# Design review of a nanobody against bacterial thioredoxin

Target, bacterial thioredoxin: MTNEGEKEFPKSFNRLIKESDKPVLVDFFATWCKPCNAVSPTIKKLAKEYKGRILTIKIDIDVKRHVQSRYHVISVPTIMLFWKGEELLRISGAQSYEHYKEQIELHLPKE

Starting nanobody, numbered sequentially rather than by an antibody scheme: EVQLVESGGGLVQAGGSLRLSCVASGITFGDYASAWYRQPPGNERDWVATIYPSLTDYADSVKGRFTVSRDNAKNTLYLQMNSLEPEDTATYYCWDYLDPIWGQGTLVTVSS

Structure prediction before any mutation:
């Protein structure tokens, strides 16, 4: 029996990236990835700080393989920022809160 | 500790309706992304619906029959399931995209 919903989620994610009324910050992770686990509190802190201004989601690359493949995520963690269908930022590897915040601020679209 | 607790499942006749609930603790659903998944007997977990702050989306097999919603005051995610079919029989799980953990699920059995 085919997993119909799993094939359909990449289209829903693509729709979000194009249609979201806010930039979308994505944390691509895997459960086996120790640096991903270590940076998770930092990503959640950023999500809370940017509430209402950025939508933050975490994507498990082992569960959403079609999304991982489409965006060419070759390592974890990888943090990406999307707006109006475009990738604005891609940061590979676990980084400090200050580094993530500086890069996000540099690449956020102006209001 | 983050916990997601699904409820509202049960046995229902084909054509019937159920509303599932998912109550979160340790997080606030708020302006984040949340989803419903289901695992039919003997099969893998399958995406059903996602609610984002600005849009909702559904698997083709449930469009027009299922509606995802949330009540931020109650910190609760809902799935309204109408026109249920035997193929909808599954354990249903809610999901939070910021704190990606699974709850225990709630079983829905649709009899013909």
């Amino acid at each position: 029996m085919t997993n119909e919903g799993e094939k359909e989620f990449p289209k829903s994610f693509n729709r979000l990236i194009k249609e979201s009324d806010k930039p979308v910050l994505v944390d691509f992770f895997a459960t086996w990835c120790k640096p991903c686990n270590a940076v998770s509190p930092t990503i959640k802190k950023l999500a809370k700080e940017y509430k209402g201004r950025i939508l933050t989601i975490k994507i498990d690359i082992d569960v959403k393989r079609h999304v991982q493949s489409r965006y060419h995520v070759i390592s974890v963690p990888t943090i990406m920022l999307f707006w109006k269908g475009e990738e604005l930022l891609r940061i590979s590897g676990a980084q400090s809160y200050e580094h993530y915040k500086e890069q996000i601020e540099l690449h956020l679209p102006k209001e | 500790e983050v916990q997601l607790v699904e409820s509202g499942g049960g046995l229902v006749q084909a054509g019937g309706s159920l509303r599932l609930s998912c109550v979160a603790s340790g997080i606030t659903f708020g302006d984040y992304a949340s989803a419903w998944y289901r695992q039919p007997p003997g099969n893998e977990r399958d995406w059903v619906a996602t609610i984002y702050p600005s849009l909702t989306d559904y698997a083709d097999s449930v469009k027009g029959r299922f509606t995802v919603s949330r009540d931020n005051a109650k910190n609760t995610l809902y799935l309204q399931m109408n026109s249920l079919e035997p193929e909808d029989t599954a354990t249903y799980y809610c999901w939070d995209y910021l704190d990606p953990i699974w709850g225990q699920g709630t079983l829905v059995t649709v009899s013909s």

All structures and binding outcomes here were predicted computationally, and none was measured in an experiment.

## Alanine 33 to valine and leucine 55 to serine

The first step changed alanine 33 to valine in CDR1 and leucine 55 to serine in CDR2, and predicted binding weakened relative to the starting design. Val33 rested against the target's strand residues Leu55 and Ile57, which alanine had only grazed. Ser55 lost the leucine's faint contact with target Arg15, Leu16 and Glu19, and the neighbouring binder Thr56 lost its backbone hydrogen bond to Arg15. The CDR2 losses may have outweighed the new packing, but the changes were not tested separately.

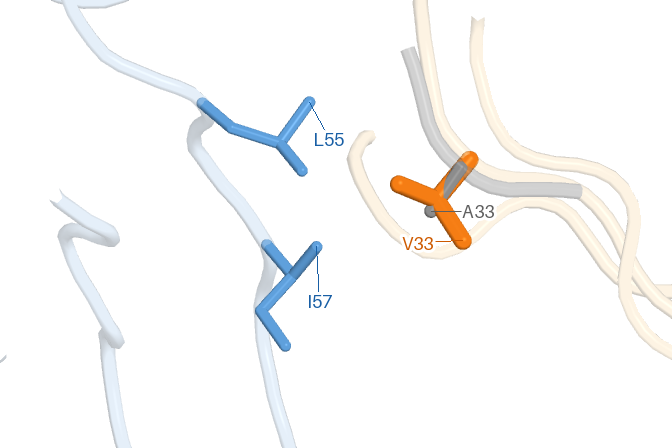
Alanine 33 to valine beside target Leu55 and Ile57, with the old side chain gray, the new one orange and target residues blue. In every panel, a dashed line is a polar contact in that particular model; some don't hold up in repeat predictions, and the text doesn't count them.

## Leucine 98 to glutamine

Changing leucine 98 to glutamine in CDR3 was predicted to leave the binder far less able to bind. The leucine had lain against target Lys44, Ala47 and Thr56, between a helix and a strand. The variant could not be placed reliably, so its contacts were unknown. A polar amide was plausibly a poor match for the methyl groups and aliphatic lysine stem at this spot.

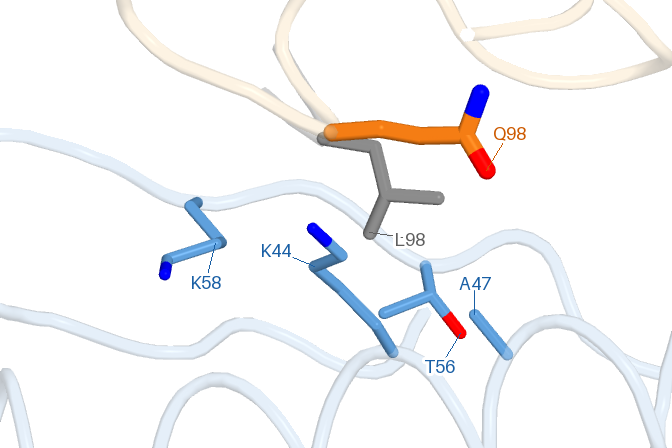
Leucine 98 to glutamine, overlaid on the earlier pose, with target Lys44, Ala47, Thr56 and Lys58.

## Threonine 50 to arginine

When threonine 50 in CDR2 was changed to arginine, computed binding went down sharply. Threonine had only brushed target Phe9, whereas arginine packed against it and hydrogen-bonded to Ser12. However, binder Trp47 lost its packing on Phe9, and binder Asp57 lost its packing on Ser12. The long, charged side chain seemed to crowd out neighbours that already served this helix.

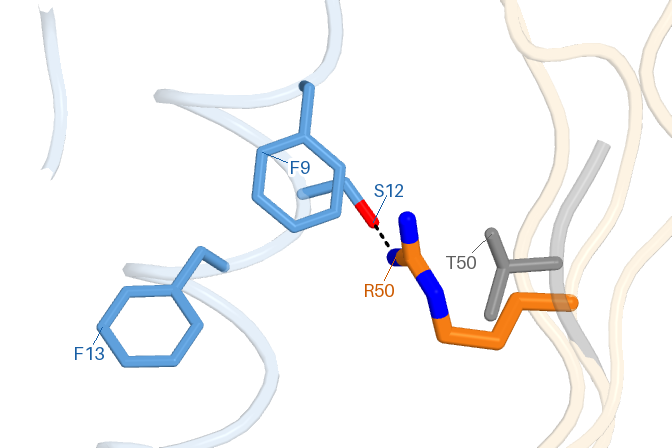
Threonine 50 to arginine near target Phe9, Ser12 and Phe13.

## Tyrosine 32 to histidine and tyrosine 52 to tryptophan

Tyrosine 32 to histidine in CDR1, together with tyrosine 52 to tryptophan in CDR2, improved predicted binding, and this variant became the current lead. Tyr52 had packed only on target Leu16. Trp52 reached Phe9, Phe13, Leu16 and Ile57 and made a hydrogen bond to Ser12. An indole suits such a site, offering a broad face to hydrophobic residues and an NH to a polar partner.

His32 made no lasting contact, and the tyrosine before it had hardly engaged the target. Tryptophan was therefore the likelier source of the gain, although the paired changes left that unproven.

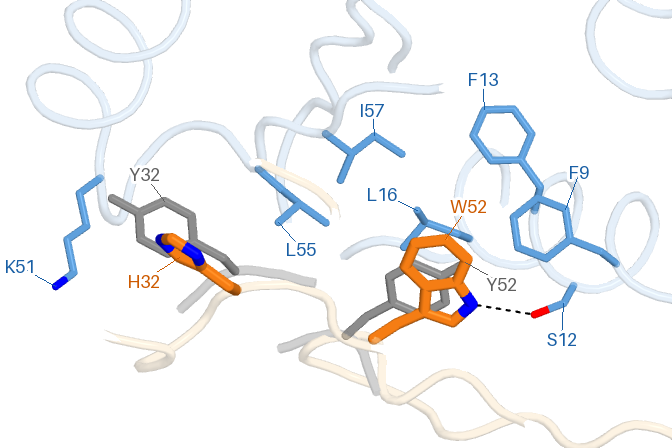
Tyrosine 52 to tryptophan and tyrosine 32 to histidine, with target Phe9, Ser12, Phe13, Leu16, Lys51, Leu55 and Ile57.

## Tyrosine 97 to leucine

With tyrosine 97 in CDR3 changed to leucine, the modelled pair associated far less readily than with the current lead. The tyrosine had packed against target Phe9, Ile57 and Ile59 while its backbone hydrogen-bonded to that of Lys58. No dependable pose emerged for the leucine variant. Hydrophobicity alone was apparently insufficient, perhaps because a shorter, branched side chain could not cover the same surface.

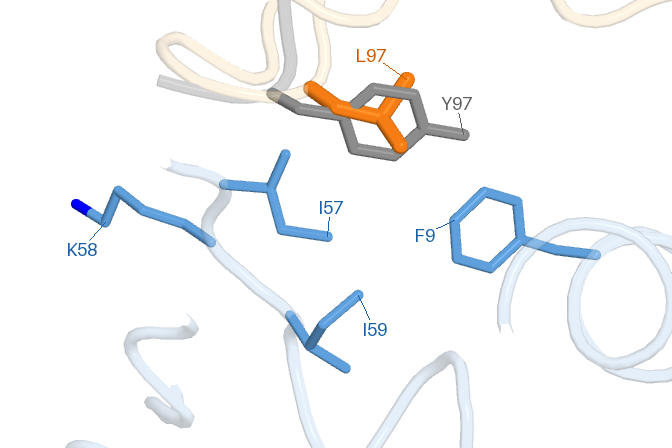
Tyrosine 97 to leucine, with target Phe9, Ile57, Lys58 and Ile59.

## Aspartate 99 to tyrosine

Aspartate 99 to tyrosine, in CDR3, seemed to hurt binding badly in the prediction. Aspartate had formed a salt bridge with target Lys44. Tyr99 still touched that lysine and made a backbone hydrogen bond to it, but could not pair with its charge. The binder shifted, bringing its Trp47 and Trp52 onto target Pro10 and losing framework contacts with Asn3, Glu4 and Lys64. The salt bridge may have helped hold the original orientation.

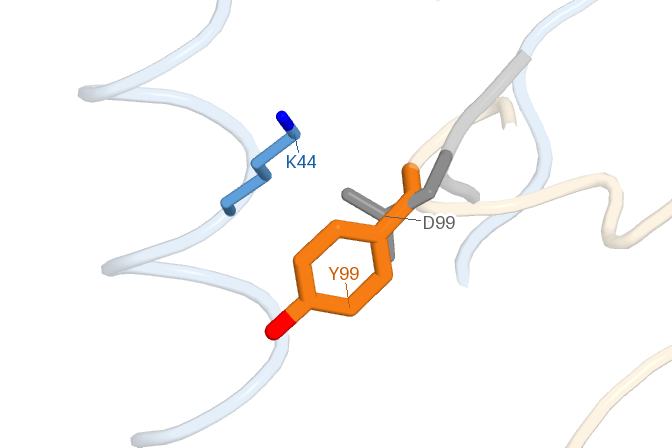
Aspartate 99 to tyrosine beside target Lys44.

## Serine 34 to threonine

For serine 34 to threonine, at the end of CDR1, the predicted verdict was improved binding, and the change was carried forward. Neither residue made steady contact with the target, so the contacts did not explain the gain. Threonine favors strand conformations and might have steadied the binder's own structure, but that remained conjecture.

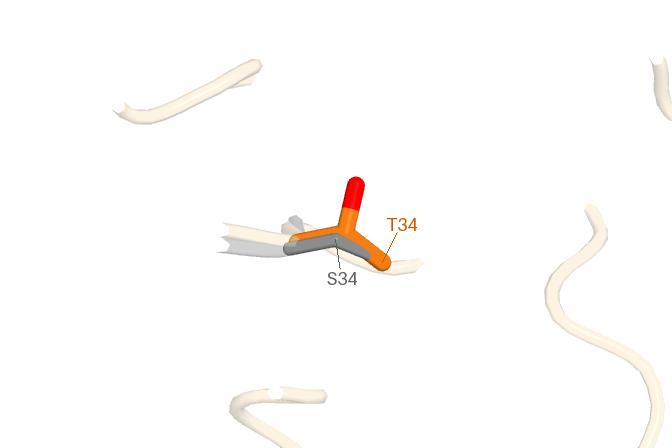
Serine 34 to threonine, with no target residue near enough to be drawn.

## Aspartate 99 to glutamate

Changing aspartate 99 to glutamate was expected to leave the binder better able to bind, and it joined the current lead. Glu99 kept the salt bridge to target Lys44 and added a backbone hydrogen bond to the same residue. In CDR2, binder Ser54 also came against target Asp21. The extra methylene probably let the loop settle more comfortably while preserving the charge pair. Tyrosine had made a backbone bond here too, so that bond alone did not appear sufficient.

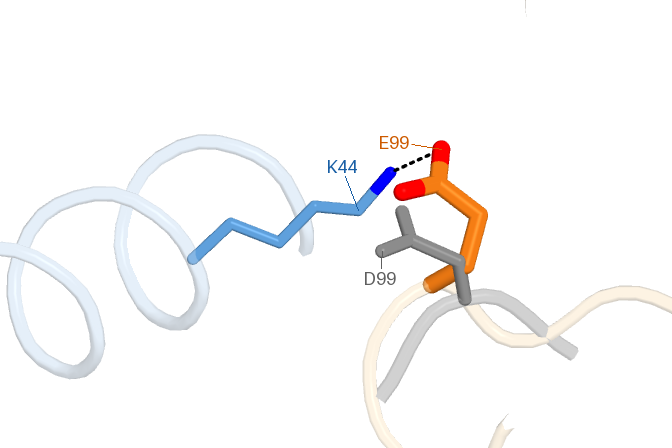
Aspartate 99 to glutamate beside target Lys44.

## Leucine 98 to tyrosine

Once leucine 98 was changed to tyrosine, predicted binding fell steeply. Leucine had packed on target Ala47 and Thr56. Tyrosine kept Ala47 and hydrogen-bonded to the Lys44 backbone, but gave up Thr56. Binder Asp31 also lost its packing on target Lys51, and binder Asp46 lost contacts with Asn3 and Gly5. Taken with the glutamine result, this suggested a site that preferred a compact, nonpolar side chain.

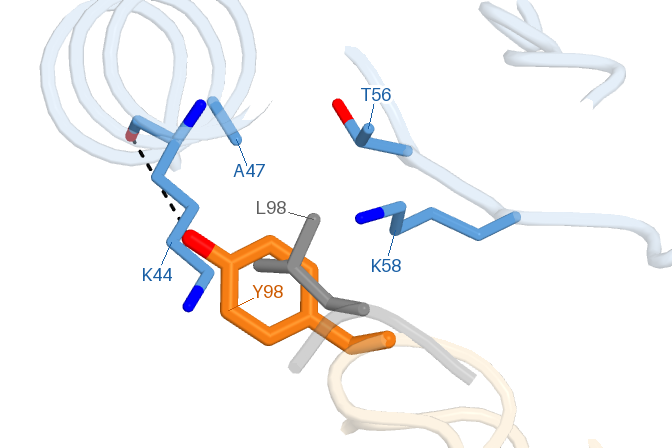
Leucine 98 to tyrosine, with target Lys44, Ala47, Thr56 and Lys58.

## Aspartate 31 to glycine and serine 54 to arginine

Aspartate 31 to glycine in CDR1, combined with serine 54 to arginine in CDR2, greatly impaired modelled binding. Asp31 had packed on target Lys51 and hydrogen-bonded to the Gly52 backbone, whereas glycine merely skimmed target Leu55. Arg54 gained a salt bridge to Asp21, where serine had only packed. The pose moved toward target Pro10, and binder Asp46 lost contacts with Asn3 and Gly5. Either change could have caused the movement, and the new charge pair did not make up for the losses.

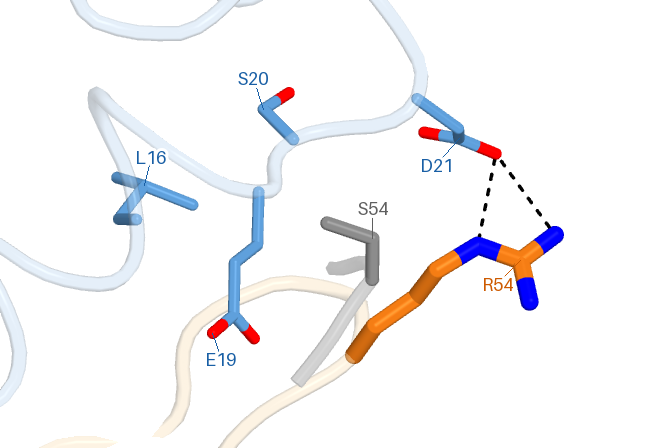
Serine 54 to arginine, with target Leu16, Glu19, Ser20 and Asp21.

## Tyrosine 97 to phenylalanine

The variant with tyrosine 97 changed to phenylalanine was predicted to associate less readily than the current lead. Phe97 preserved the packing on target Phe9, Ile57 and Ile59 and the backbone bond to Lys58. Elsewhere, binder Ser54 left target Asp21, binder Leu55 left Leu16, and Glu99 lost its backbone bond to Lys44. The penalty was smaller than with leucine, suggesting that the ring did much of the work. The local contacts did not show why the hydroxyl mattered.

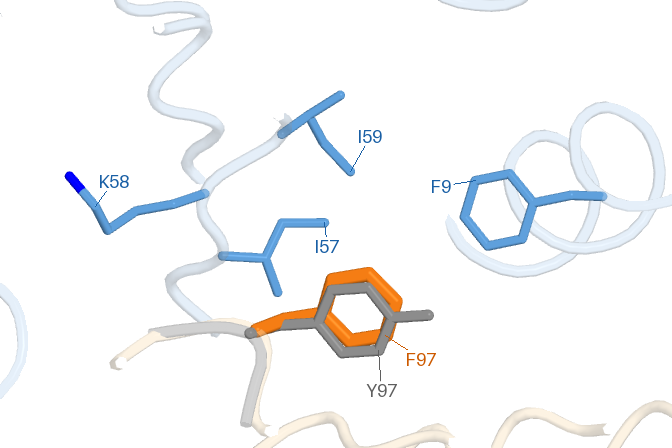
Tyrosine 97 to phenylalanine, with target Phe9, Ile57, Lys58 and Ile59.

## Tryptophan 52 to tyrosine and tyrosine 97 to lysine

Tryptophan 52 to tyrosine with tyrosine 97 to lysine appeared, by prediction, to hurt binding severely. Tyr52 touched target Leu16 and Leu55 but lost Phe9, Phe13, Ile57 and the Ser12 hydrogen bond. Lys97 kept Ile57 and the Lys58 backbone bond, but exchanged Phe9 and Ile59 for a salt bridge with Glu8. The pose shifted, and binder Tyr37 switched from target Lys64 to Glu8. Both positions had let go of Phe9, and the new polar contacts seemed a poor substitute.

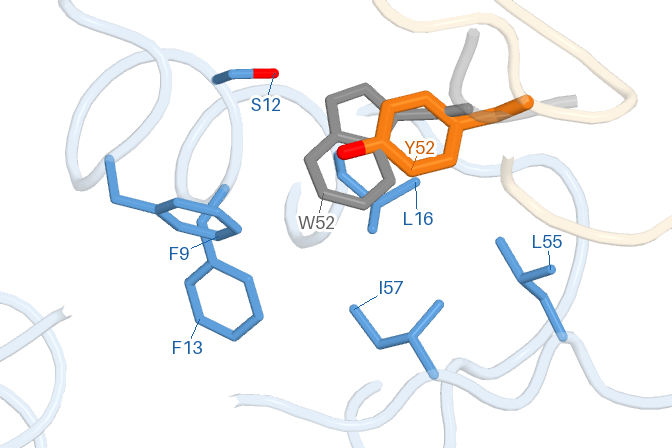
Tryptophan 52 to tyrosine, with target Phe9, Ser12, Phe13, Leu16, Leu55 and Ile57.

## Tyrosine 97 to histidine and leucine 98 to tyrosine

The computed verdict on tyrosine 97 to histidine plus leucine 98 to tyrosine was greatly weakened binding. The original pair had covered target Phe9, Ile57, Ile59, Ala47 and Thr56, but the variant had no trustworthy pose to compare. Tyr98 had already been costly alone, so this step could not establish how well the smaller, more polar histidine ring suited position 97.

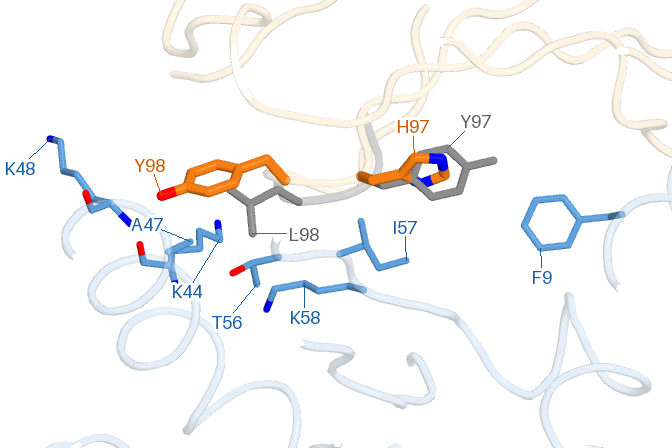
Tyrosine 97 to histidine and leucine 98 to tyrosine, overlaid on the earlier pose, with target Phe9, Lys44, Ala47, Thr56, Ile57 and Lys58.

## Tryptophan 52 to lysine and tyrosine 97 to methionine

Changing tryptophan 52 to lysine and tyrosine 97 to methionine was predicted to leave the binder much less able to bind. Both rings had packed on target Phe9 and Ile57, and without them the binding position was uncertain. Flexible chains, one of them charged, were probably ill suited to this hydrophobic patch, though their separate effects were unknown.

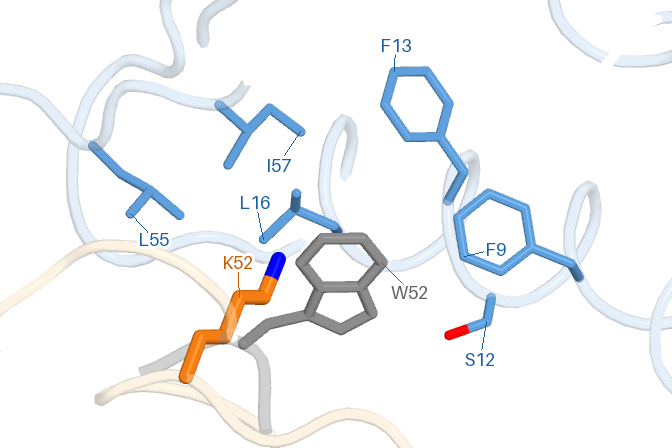
Tryptophan 52 to lysine, overlaid on the earlier pose, with target Phe9, Ser12, Phe13, Leu16, Leu55 and Ile57.

## Aspartate 31 to asparagine and glutamate 99 to isoleucine

When aspartate 31 went to asparagine and glutamate 99 to isoleucine, expected binding dropped a long way. Asn31 lost target Lys51 and Gly52 and only grazed target Leu55. Ile99 packed on Lys44 without the salt bridge or backbone hydrogen bond. Each change removed a negative charge beside a target lysine, so either could have contributed. The result was consistent with the earlier preference for an acid at position 99.

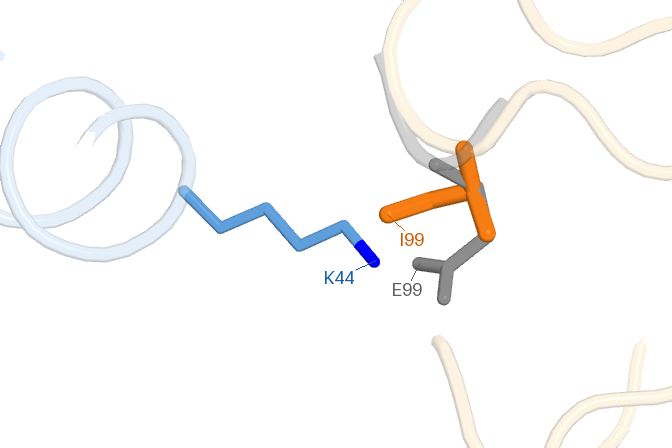
Glutamate 99 to isoleucine beside target Lys44.

## Tryptophan 52 to isoleucine

Tryptophan 52 to isoleucine impaired predicted binding. Ile52 lay against target Ser20 and Leu55, leaving behind Phe9, Phe13, Leu16, Ile57 and the Ser12 hydrogen bond. Binder Ser54 gained a hydrogen bond to target Asp21, while framework Asp46 and Trp47 lost theirs to Glu6. Made alone, this change supported the value of tryptophan, whose reach and hydrogen bonding a small aliphatic residue apparently could not replace.

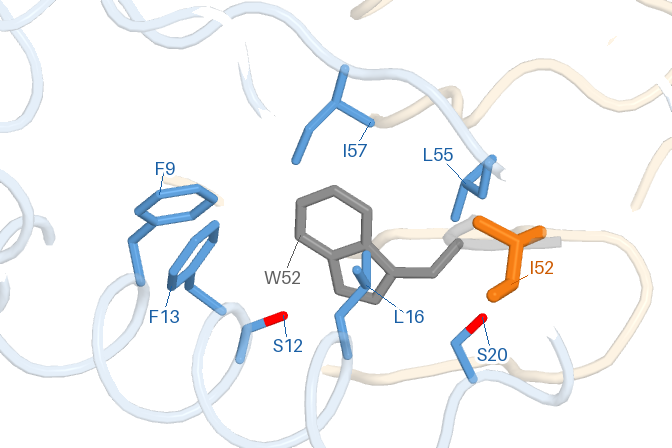
Tryptophan 52 to isoleucine, with target Phe9, Ser12, Phe13, Leu16, Ser20, Leu55 and Ile57.

## Proline 53 to aspartate and proline 100 to asparagine

With proline 53 changed to aspartate in CDR2 and proline 100 to asparagine in CDR3, the modelled complex formed far less readily. Asp53 traded packing on target Leu55 for a salt bridge with Lys22, which also placed it near the like-charged Asp21. Asn100 kept the proline's contacts with Phe29 and Lys58. Elsewhere, binder Asp31 lost its packing on Lys51 and Glu99 its backbone bond to Lys44. Charge repulsion, lost packing and looser loops were all plausible causes.

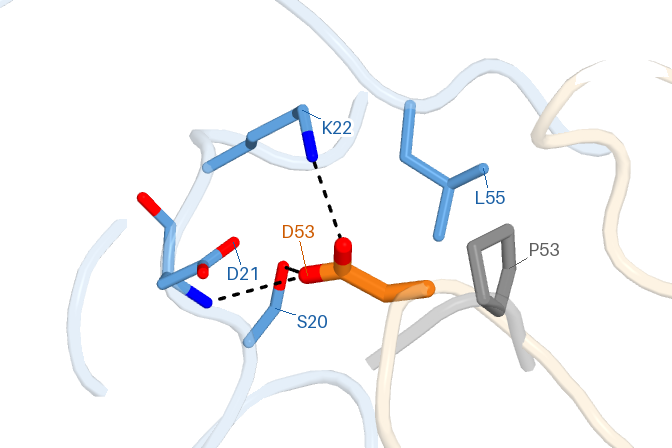
Proline 53 to aspartate, with target Ser20, Asp21, Lys22 and Leu55.

## The resulting design and the target's preferences

The best design carried tyrosine 32 to histidine, serine 34 to threonine, tyrosine 52 to tryptophan and aspartate 99 to glutamate. It was predicted to bind far better than the start, with a confidently modelled interface.

Final nanobody: EVQLVESGGGLVQAGGSLRLSCVASGITFGDHATAWYRQPPGNERDWVATIWPSLTDYADSVKGRFTVSRDNAKNTLYLQMNSLEPEDTATYYCWDYLEPIWGQGTLVTVSS

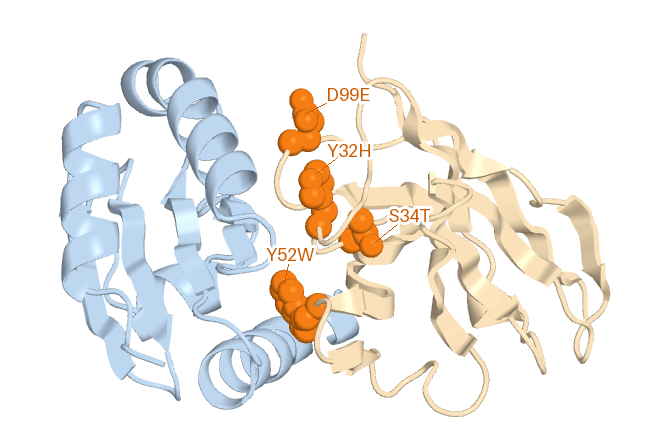
The whole final complex, with the target pale blue, the binder pale orange and side chains that differ from the start as orange spheres.

Above all, the predictions favored large aromatics on the target's hydrophobic patch around Phe9 and Ile57. Binder Trp52 extended to Phe13, Leu16 and Ser12, while Tyr97 covered Ile59 and paired its backbone with Lys58. Beside them, the preferred residues were a compact, nonpolar Leu98 against target Ala47 and Thr56, and an acid at binder position 99 for Lys44, with glutamate ahead of aspartate. Position 50 did better as threonine than arginine, and Thr34 helped for reasons the contacts did not reveal.

Binder Asp31, Pro53, Ser54, Leu55 and Pro100 looked worth retaining, although they were only changed in pairs. Binder Tyr37, Asp46, Trp47, Asp57 and Asp60, which contacted the target's N-terminal region and Lys64, were never varied.

The predictions argued against replacing either key aromatic with a smaller or charged side chain, putting a polar or bulky residue at position 98, or neutralizing position 99. They also disfavored gaining a hydrogen bond or salt bridge at the expense of established packing.